User: The site on this DUF427 domain-containing protein from Aspergillaceae mixes aromatic and aliphatic side chains with charged groups and exposed backbone. How can a nanobody cover the greasy parts while satisfying the polar ones?

Target: MPRAQAKVGNHIIAETDSWKTVENNIYFPRTAIIDDSILQDSDRSTFCPWKGYASYWHLKVDGQTLENAVWYYREPYDAAADIKDHVAFCKSFVVLWFASGSEFLLYLTLYFGKTDSDKVEISHEP

Starting nanobody: QVQLVESGGGLVQAGGSLRLSCAASGRTSSIVLMGWFRQAPGKEREFVAVVDVGGGRTDYAHSVKGRFTISRDNAKNTVYLQMNSLKPEDTAVYYCAVLSFDYRSGYSPYWGQGTQVTVSS

Expert: Comparing each candidate with the reference, the best design so far, offers clues. All structures and outcomes here are computed, not measured. Numbering runs sequentially along each chain, without an antibody scheme.

User: What do L33F and D52Y do? Binder Leu33 in CDR1 touches target Trp97 and Leu106; Asp52 in CDR2 touches Trp97 and forms a salt bridge with target Lys7.

Expert: The modelled interaction gets weaker, with no reliable pose. Lost charge pairing or crowding by the rings may be responsible.

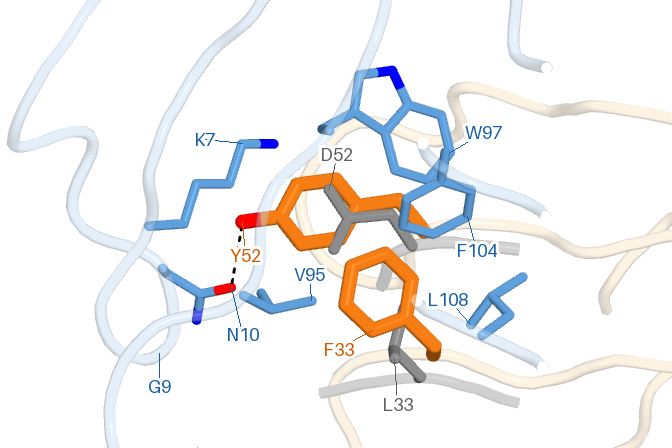
L33F and D52Y near target Lys7 and Trp97, with old side chains gray, new ones orange and target residues blue. Dashes in these pictures mark polar contacts in a single prediction; only those that persist from model to model count as bonds in the text.

User: And D52G, F101I and P109L? Besides Asp52, these replace CDR3's Phe101, against target Val8, Gly9 and Phe93, and Pro109, against target Tyr111 and Phe112.

Expert: The predicted interaction becomes far weaker, and the placement is uncertain. Removing both a salt bridge and aromatic packing is a plausible cause.

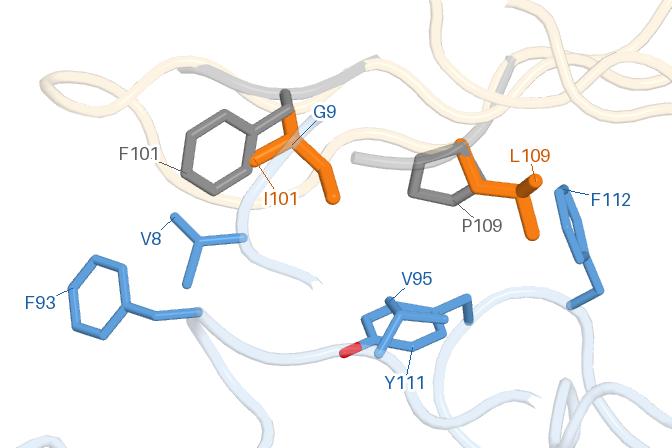
P109L and F101I overlaid on the reference pose near target Phe93 and Phe112.

User: What about V50W and G55K in CDR2? Val50 grazes target Trp97, and Gly55 grazes target Lys7.

Expert: Together they greatly weaken the modelled interaction. No dependable pose emerges, but tryptophan may be too large, and the added lysine could repel Lys7.

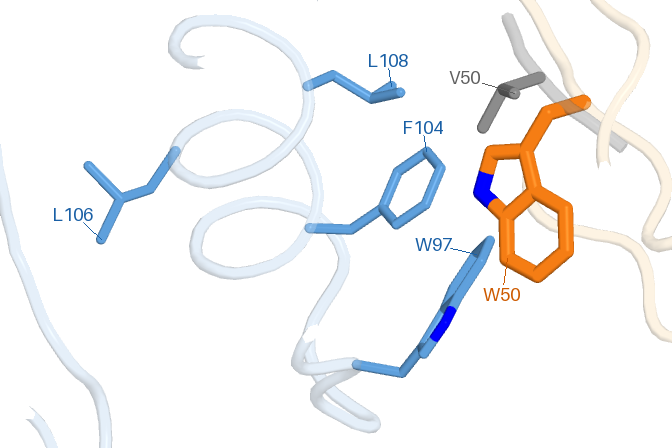
V50W beside target Trp97, Phe104 and Leu108.

User: D59N with F101S? CDR2's Asp59 lies against target Phe104 and Leu105, while Phe101 covers the target's Val8 patch.

Expert: The computed interaction is much weaker. The new contacts are unclear, though serine presumably cannot replace the ring's hydrophobic surface.

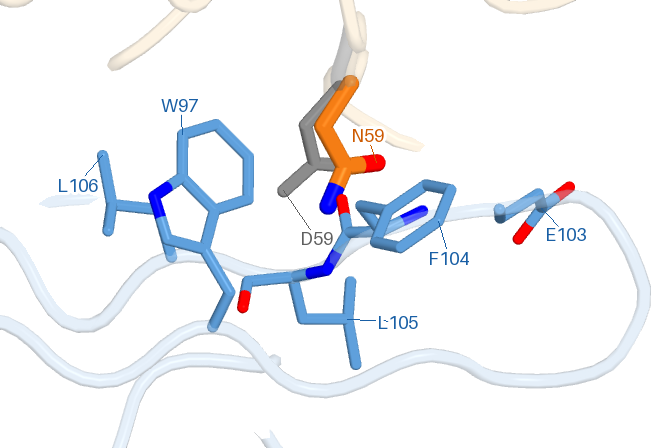
D59N overlaid on the reference pose near target Phe104 and Leu105.

User: G55N and L99I? Binder Gly55 skims target Lys7, and CDR3's Leu99 rests on target Tyr111 and Phe112.

Expert: A far weaker modelled interaction results, without a settled pose. Isoleucine's branching near the backbone might fit poorly, or asparagine might disturb CDR2.

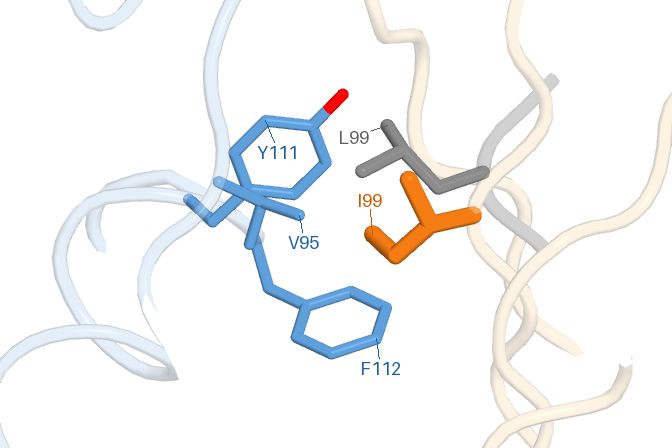
L99I beside target Val95, Tyr111 and Phe112.

User: How about F101Y and Y107E? Phe101 touches target Phe93. CDR3's Tyr107 hydrogen-bonds to the target backbone at Lys7, Gly9 and Ser92, and contacts Phe93, Val94, Val95 and Tyr111.

Expert: The predicted interaction weakens sharply, leaving the pose unresolved. Burying glutamate among those hydrophobic residues is probably costly.

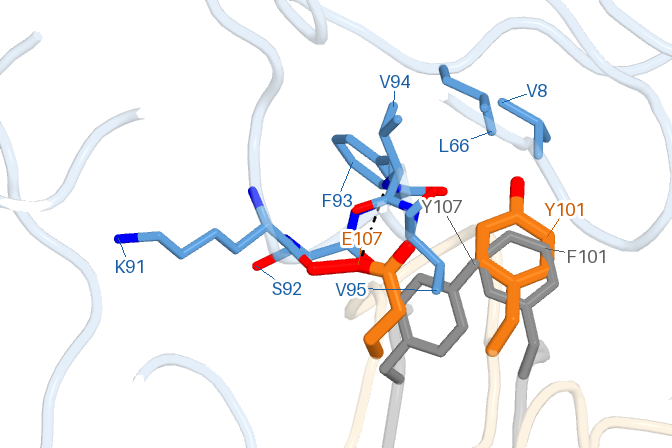
Y107E and F101Y near target Val8, Phe93 and Val95.

User: And S100V with Y107L? CDR3's Ser100 has no lasting target contact, while Tyr107 has those same backbone bonds and packing.

Expert: The modelled interaction gets stronger, and this candidate becomes the reference. Leu107 keeps the backbone-to-backbone bond with target Ser92 and nestles against Ser92, Phe93, Val95 and Tyr111. The bonds to Lys7 and Gly9 disappear, as do binder Arg45's bond to target Phe112 and Pro109's contact with target Tyr111. Hydrophobic fit may matter more here than tyrosine's hydroxyl, although Val100, still without a steady contact, could help shape the loop.

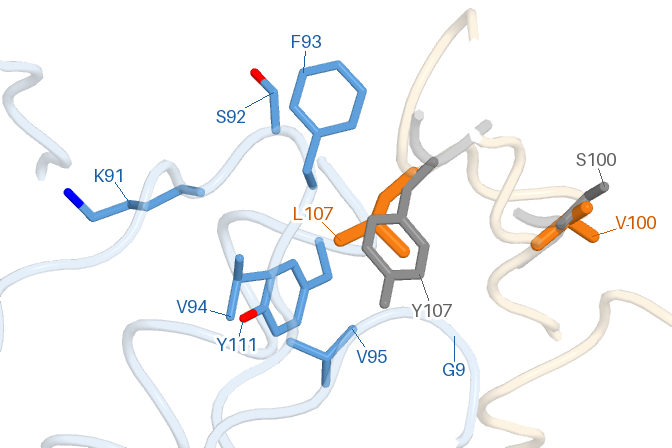
Y107L and S100V with target Ser92, Phe93, Val95 and Tyr111.

User: What of G54S and G55T in CDR2? Gly54's backbone hydrogen-bonds to target Asn10, and Gly55 brushes target Lys7.

Expert: They strengthen the predicted interaction, so both join the reference. Ser54 hydrogen-bonds to target Lys7 and leans on Asn10, while Thr55 lightly touches target Gln5 and Ile12. The new bond or a less flexible loop could explain the gain.

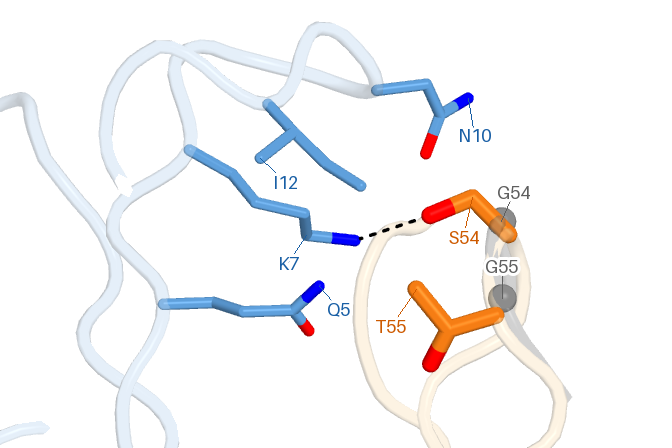
G54S and G55T near target Gln5, Lys7, Asn10 and Ile12.

User: V50H, D52L and L99I? Binder Val50 now contacts target Trp97, Phe104 and Leu108; Asp52 pairs with target Lys7; Leu99 meets target Tyr111 and Phe112.

Expert: The modelled interaction is far weaker, with no trustworthy pose. The chemistry looks mismatched: polar histidine faces a greasy patch, and leucine faces a charge.

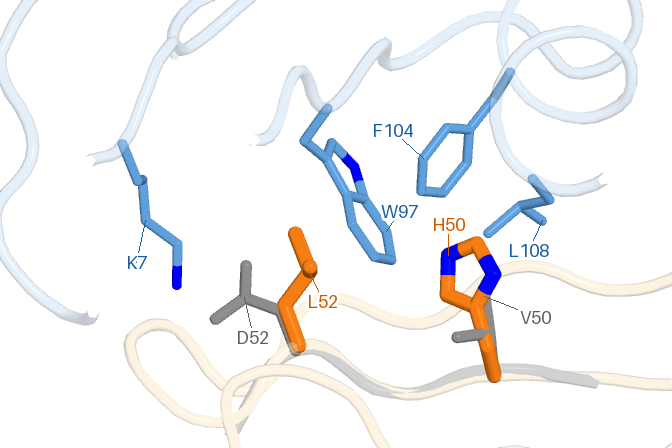
V50H and D52L overlaid on the reference pose near target Lys7 and Trp97.

User: L33I, S54R and F101Y? Binder Leu33 touches target Trp97 and Phe112, Ser54 bonds to target Lys7, and Phe101 covers target Val8.

Expert: These leave the computed interaction much weaker and the geometry uncertain. Arginine could repel Lys7, and tyrosine's hydroxyl may lack a partner.

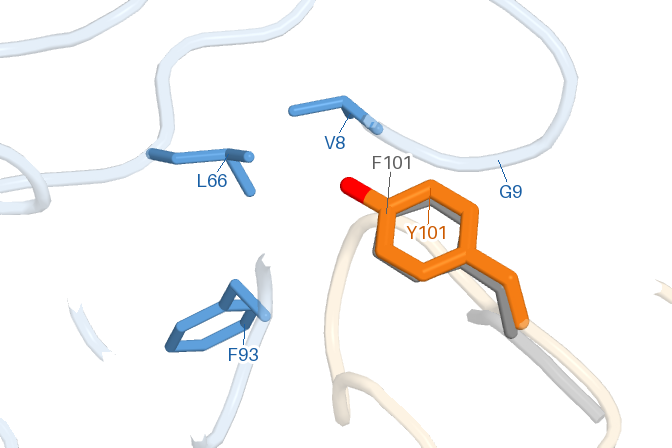
F101Y overlaid on the reference pose near target Val8, Leu66 and Phe93.

User: What happens with T55Q, G106A and L107S? Binder Thr55 grazes target Gln5 and Ile12, CDR3's Gly106 grazes target Ser92 and Phe93, and Leu107 covers the patch around target Val95.

Expert: The modelled interaction gets far weaker. Yet Gln55 hydrogen-bonds to target Gln5 and Lys7, Ala106 touches target Ser92, and Ser107 adds a bond to Ser92's backbone. Position 107 loses contact with target Phe93 and Val95, suggesting that extra hydrogen bonds do not repay lost hydrophobic packing, even with binder Leu99 now reaching Val95.

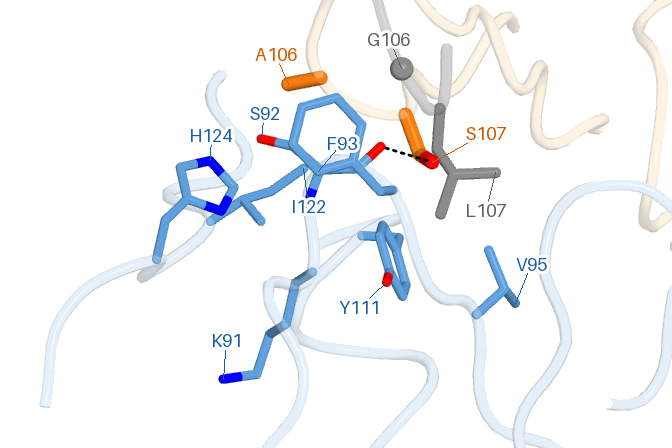
L107S and G106A near target Ser92, Phe93 and Val95.

User: V32A and F101Y? CDR1's Val32 and CDR3's Phe101 both sit against target Gly9.

Expert: The predicted interaction weakens greatly, and no clear pose remains. Alanine may leave a gap, or the added hydroxyl may be hard to bury.

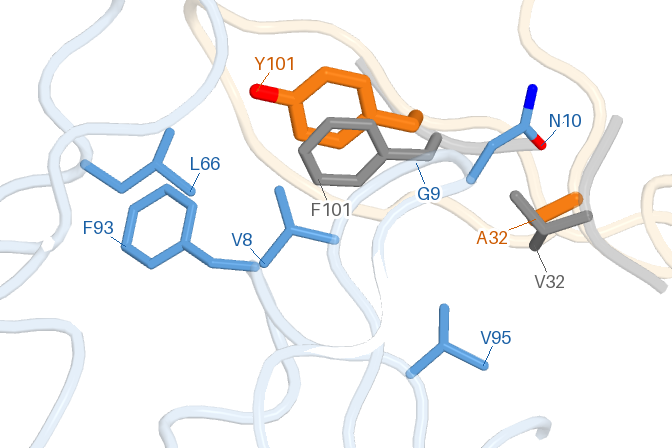
F101Y and V32A near target Val8, Gly9 and Phe93.

User: A97I and F101G? CDR3's Ala97 touches target Phe112, and Phe101 lies on target Val8, Gly9 and Phe93.

Expert: This pair gives a much weaker modelled interaction with uncertain contacts. Glycine probably leaves that patch uncovered, while isoleucine could crowd Phe112.

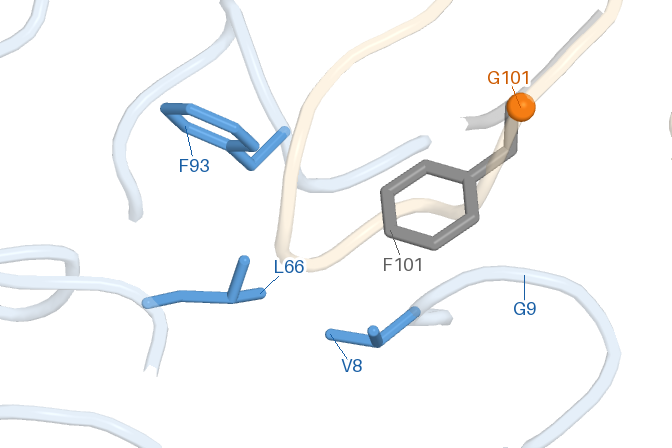
F101G overlaid on the reference pose near target Val8 and Phe93.

User: V100L, Y103S and L107R, all in CDR3? Val100 has no steady partner. Tyr103 contacts target Val8, Val61, Gln64 and Leu66 and hydrogen-bonds to Asp62; Leu107 touches target Phe93 and Val95.

Expert: The computed interaction becomes far weaker, without a convincing pose. Likely costs are the missing ring and a charge on hydrophobic surface.

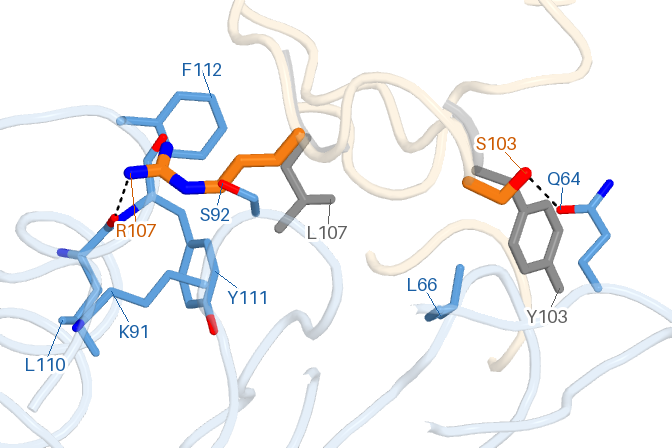
L107R and Y103S near target Leu66, Ser92 and Tyr111.

User: I31V and S54R? CDR1's Ile31 only brushes target Asn10, while binder Ser54 touches it and bonds to target Lys7.

Expert: The modelled interaction is much weaker, and the placement is unreliable. Since the valine change is conservative, arginine beside Lys7 is the likelier cause.

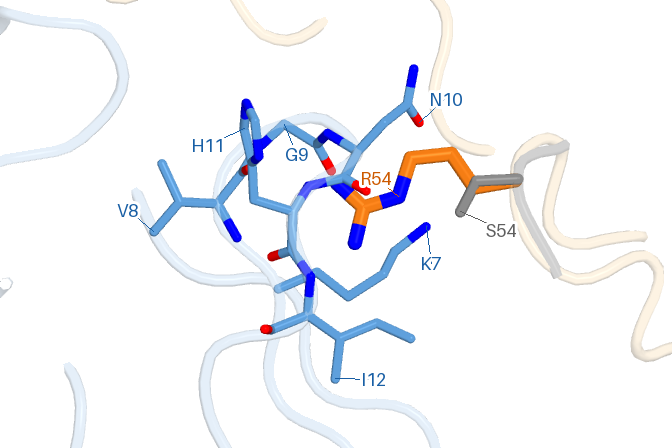
S54R overlaid on the reference pose near target Lys7 and Asn10.

User: D52E with F101R? Binder Asp52 pairs with target Lys7, and Phe101 rests on target Val8, Gly9 and Phe93.

Expert: They make the predicted interaction far weaker, with no firm pose. Glutamate keeps the charge but may overreach, and arginine probably suits the nonpolar patch poorly.

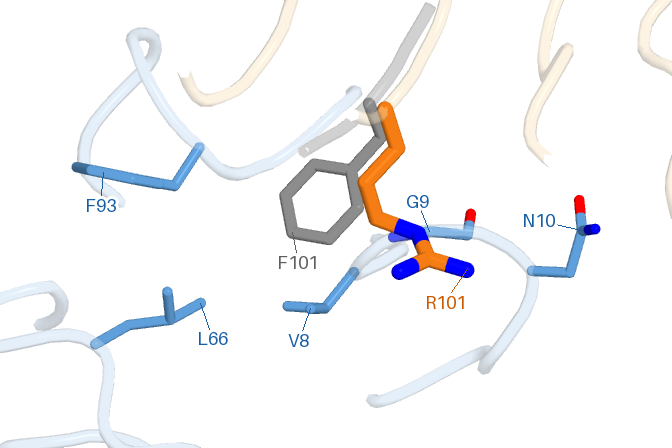
F101R overlaid on the reference pose near target Val8 and Phe93.

User: And V50I, R57Y and D59R in CDR2? All three old residues touch target Trp97. Val50 also meets target Phe104 and Leu108, and Asp59 meets Phe104. Arg57 contacts target Met1 and hydrogen-bonds to Gln5 and Pro2's backbone.

Expert: The modelled interaction gets stronger, making this the reference. Ile50 contacts target Trp97, Phe104 and Phe112. Tyr57 keeps Met1 and Trp97 but loses the hydrogen bonds. Arg59 lies along target Trp97, Ala99, Ser100 and Phe104 and bonds to Phe98's backbone. Framework Phe37 and Phe47 gain contact with target Leu108 and Phe104, respectively. Fuller packing and arginine's reach plausibly help, but no single mutation can be credited.

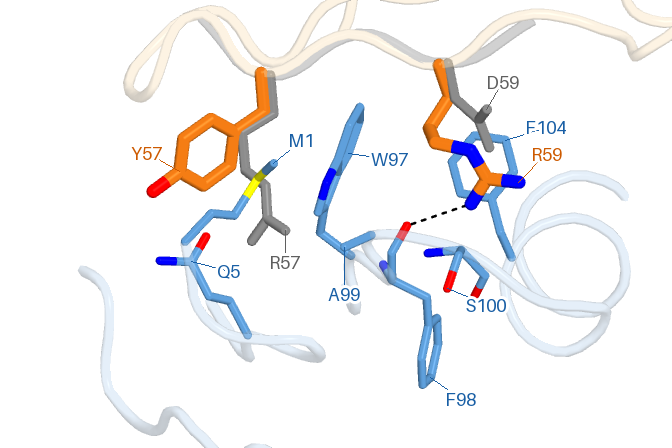
D59R and R57Y near target Met1, Trp97, Phe98 and Phe104.

User: Which design comes out best overall?

Expert: That candidate, carrying V50I, G54S, G55T, R57Y, D59R, S100V and Y107L. Its modelled interaction is far stronger than the starting design's, with a confidently predicted interface.

Final nanobody: QVQLVESGGGLVQAGGSLRLSCAASGRTSSIVLMGWFRQAPGKEREFVAIVDVSTGYTRYAHSVKGRFTISRDNAKNTVYLQMNSLKPEDTAVYYCAVLVFDYRSGLSPYWGQGTQVTVSS

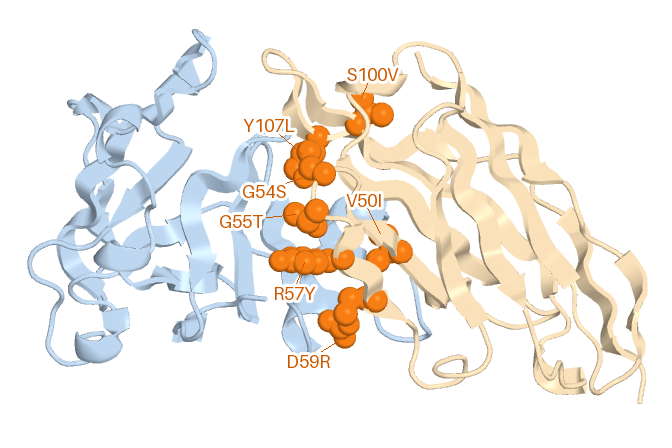
The final complex, with the target pale blue, the binder pale orange and side chains that differ from the start as orange spheres.

User: What does this target want from a binder?

Expert: The predictions favor broad hydrophobic coverage with a few well-placed polar groups, though mutations always come in combination, so individual preferences are inferred. In CDR3, they favor aromatic Phe101 and Tyr103 around target Val8, and leucine at 107 against target Phe93 and Val95. Binder Leu33, Phe37, Phe47, Ile50 and Leu99 cover target Trp97 and the helical surface from Phe104 to Phe112. In CDR2, they favor a short acid at 52 and a small polar residue at 54 for target Lys7, with Tyr57 and Arg59 against Trp97.

They disfavor candidates that replace binder Phe101 or Asp52, or that put charge or serine at 107, arginine at 54, isoleucine at 99, or a bulky ring at 50.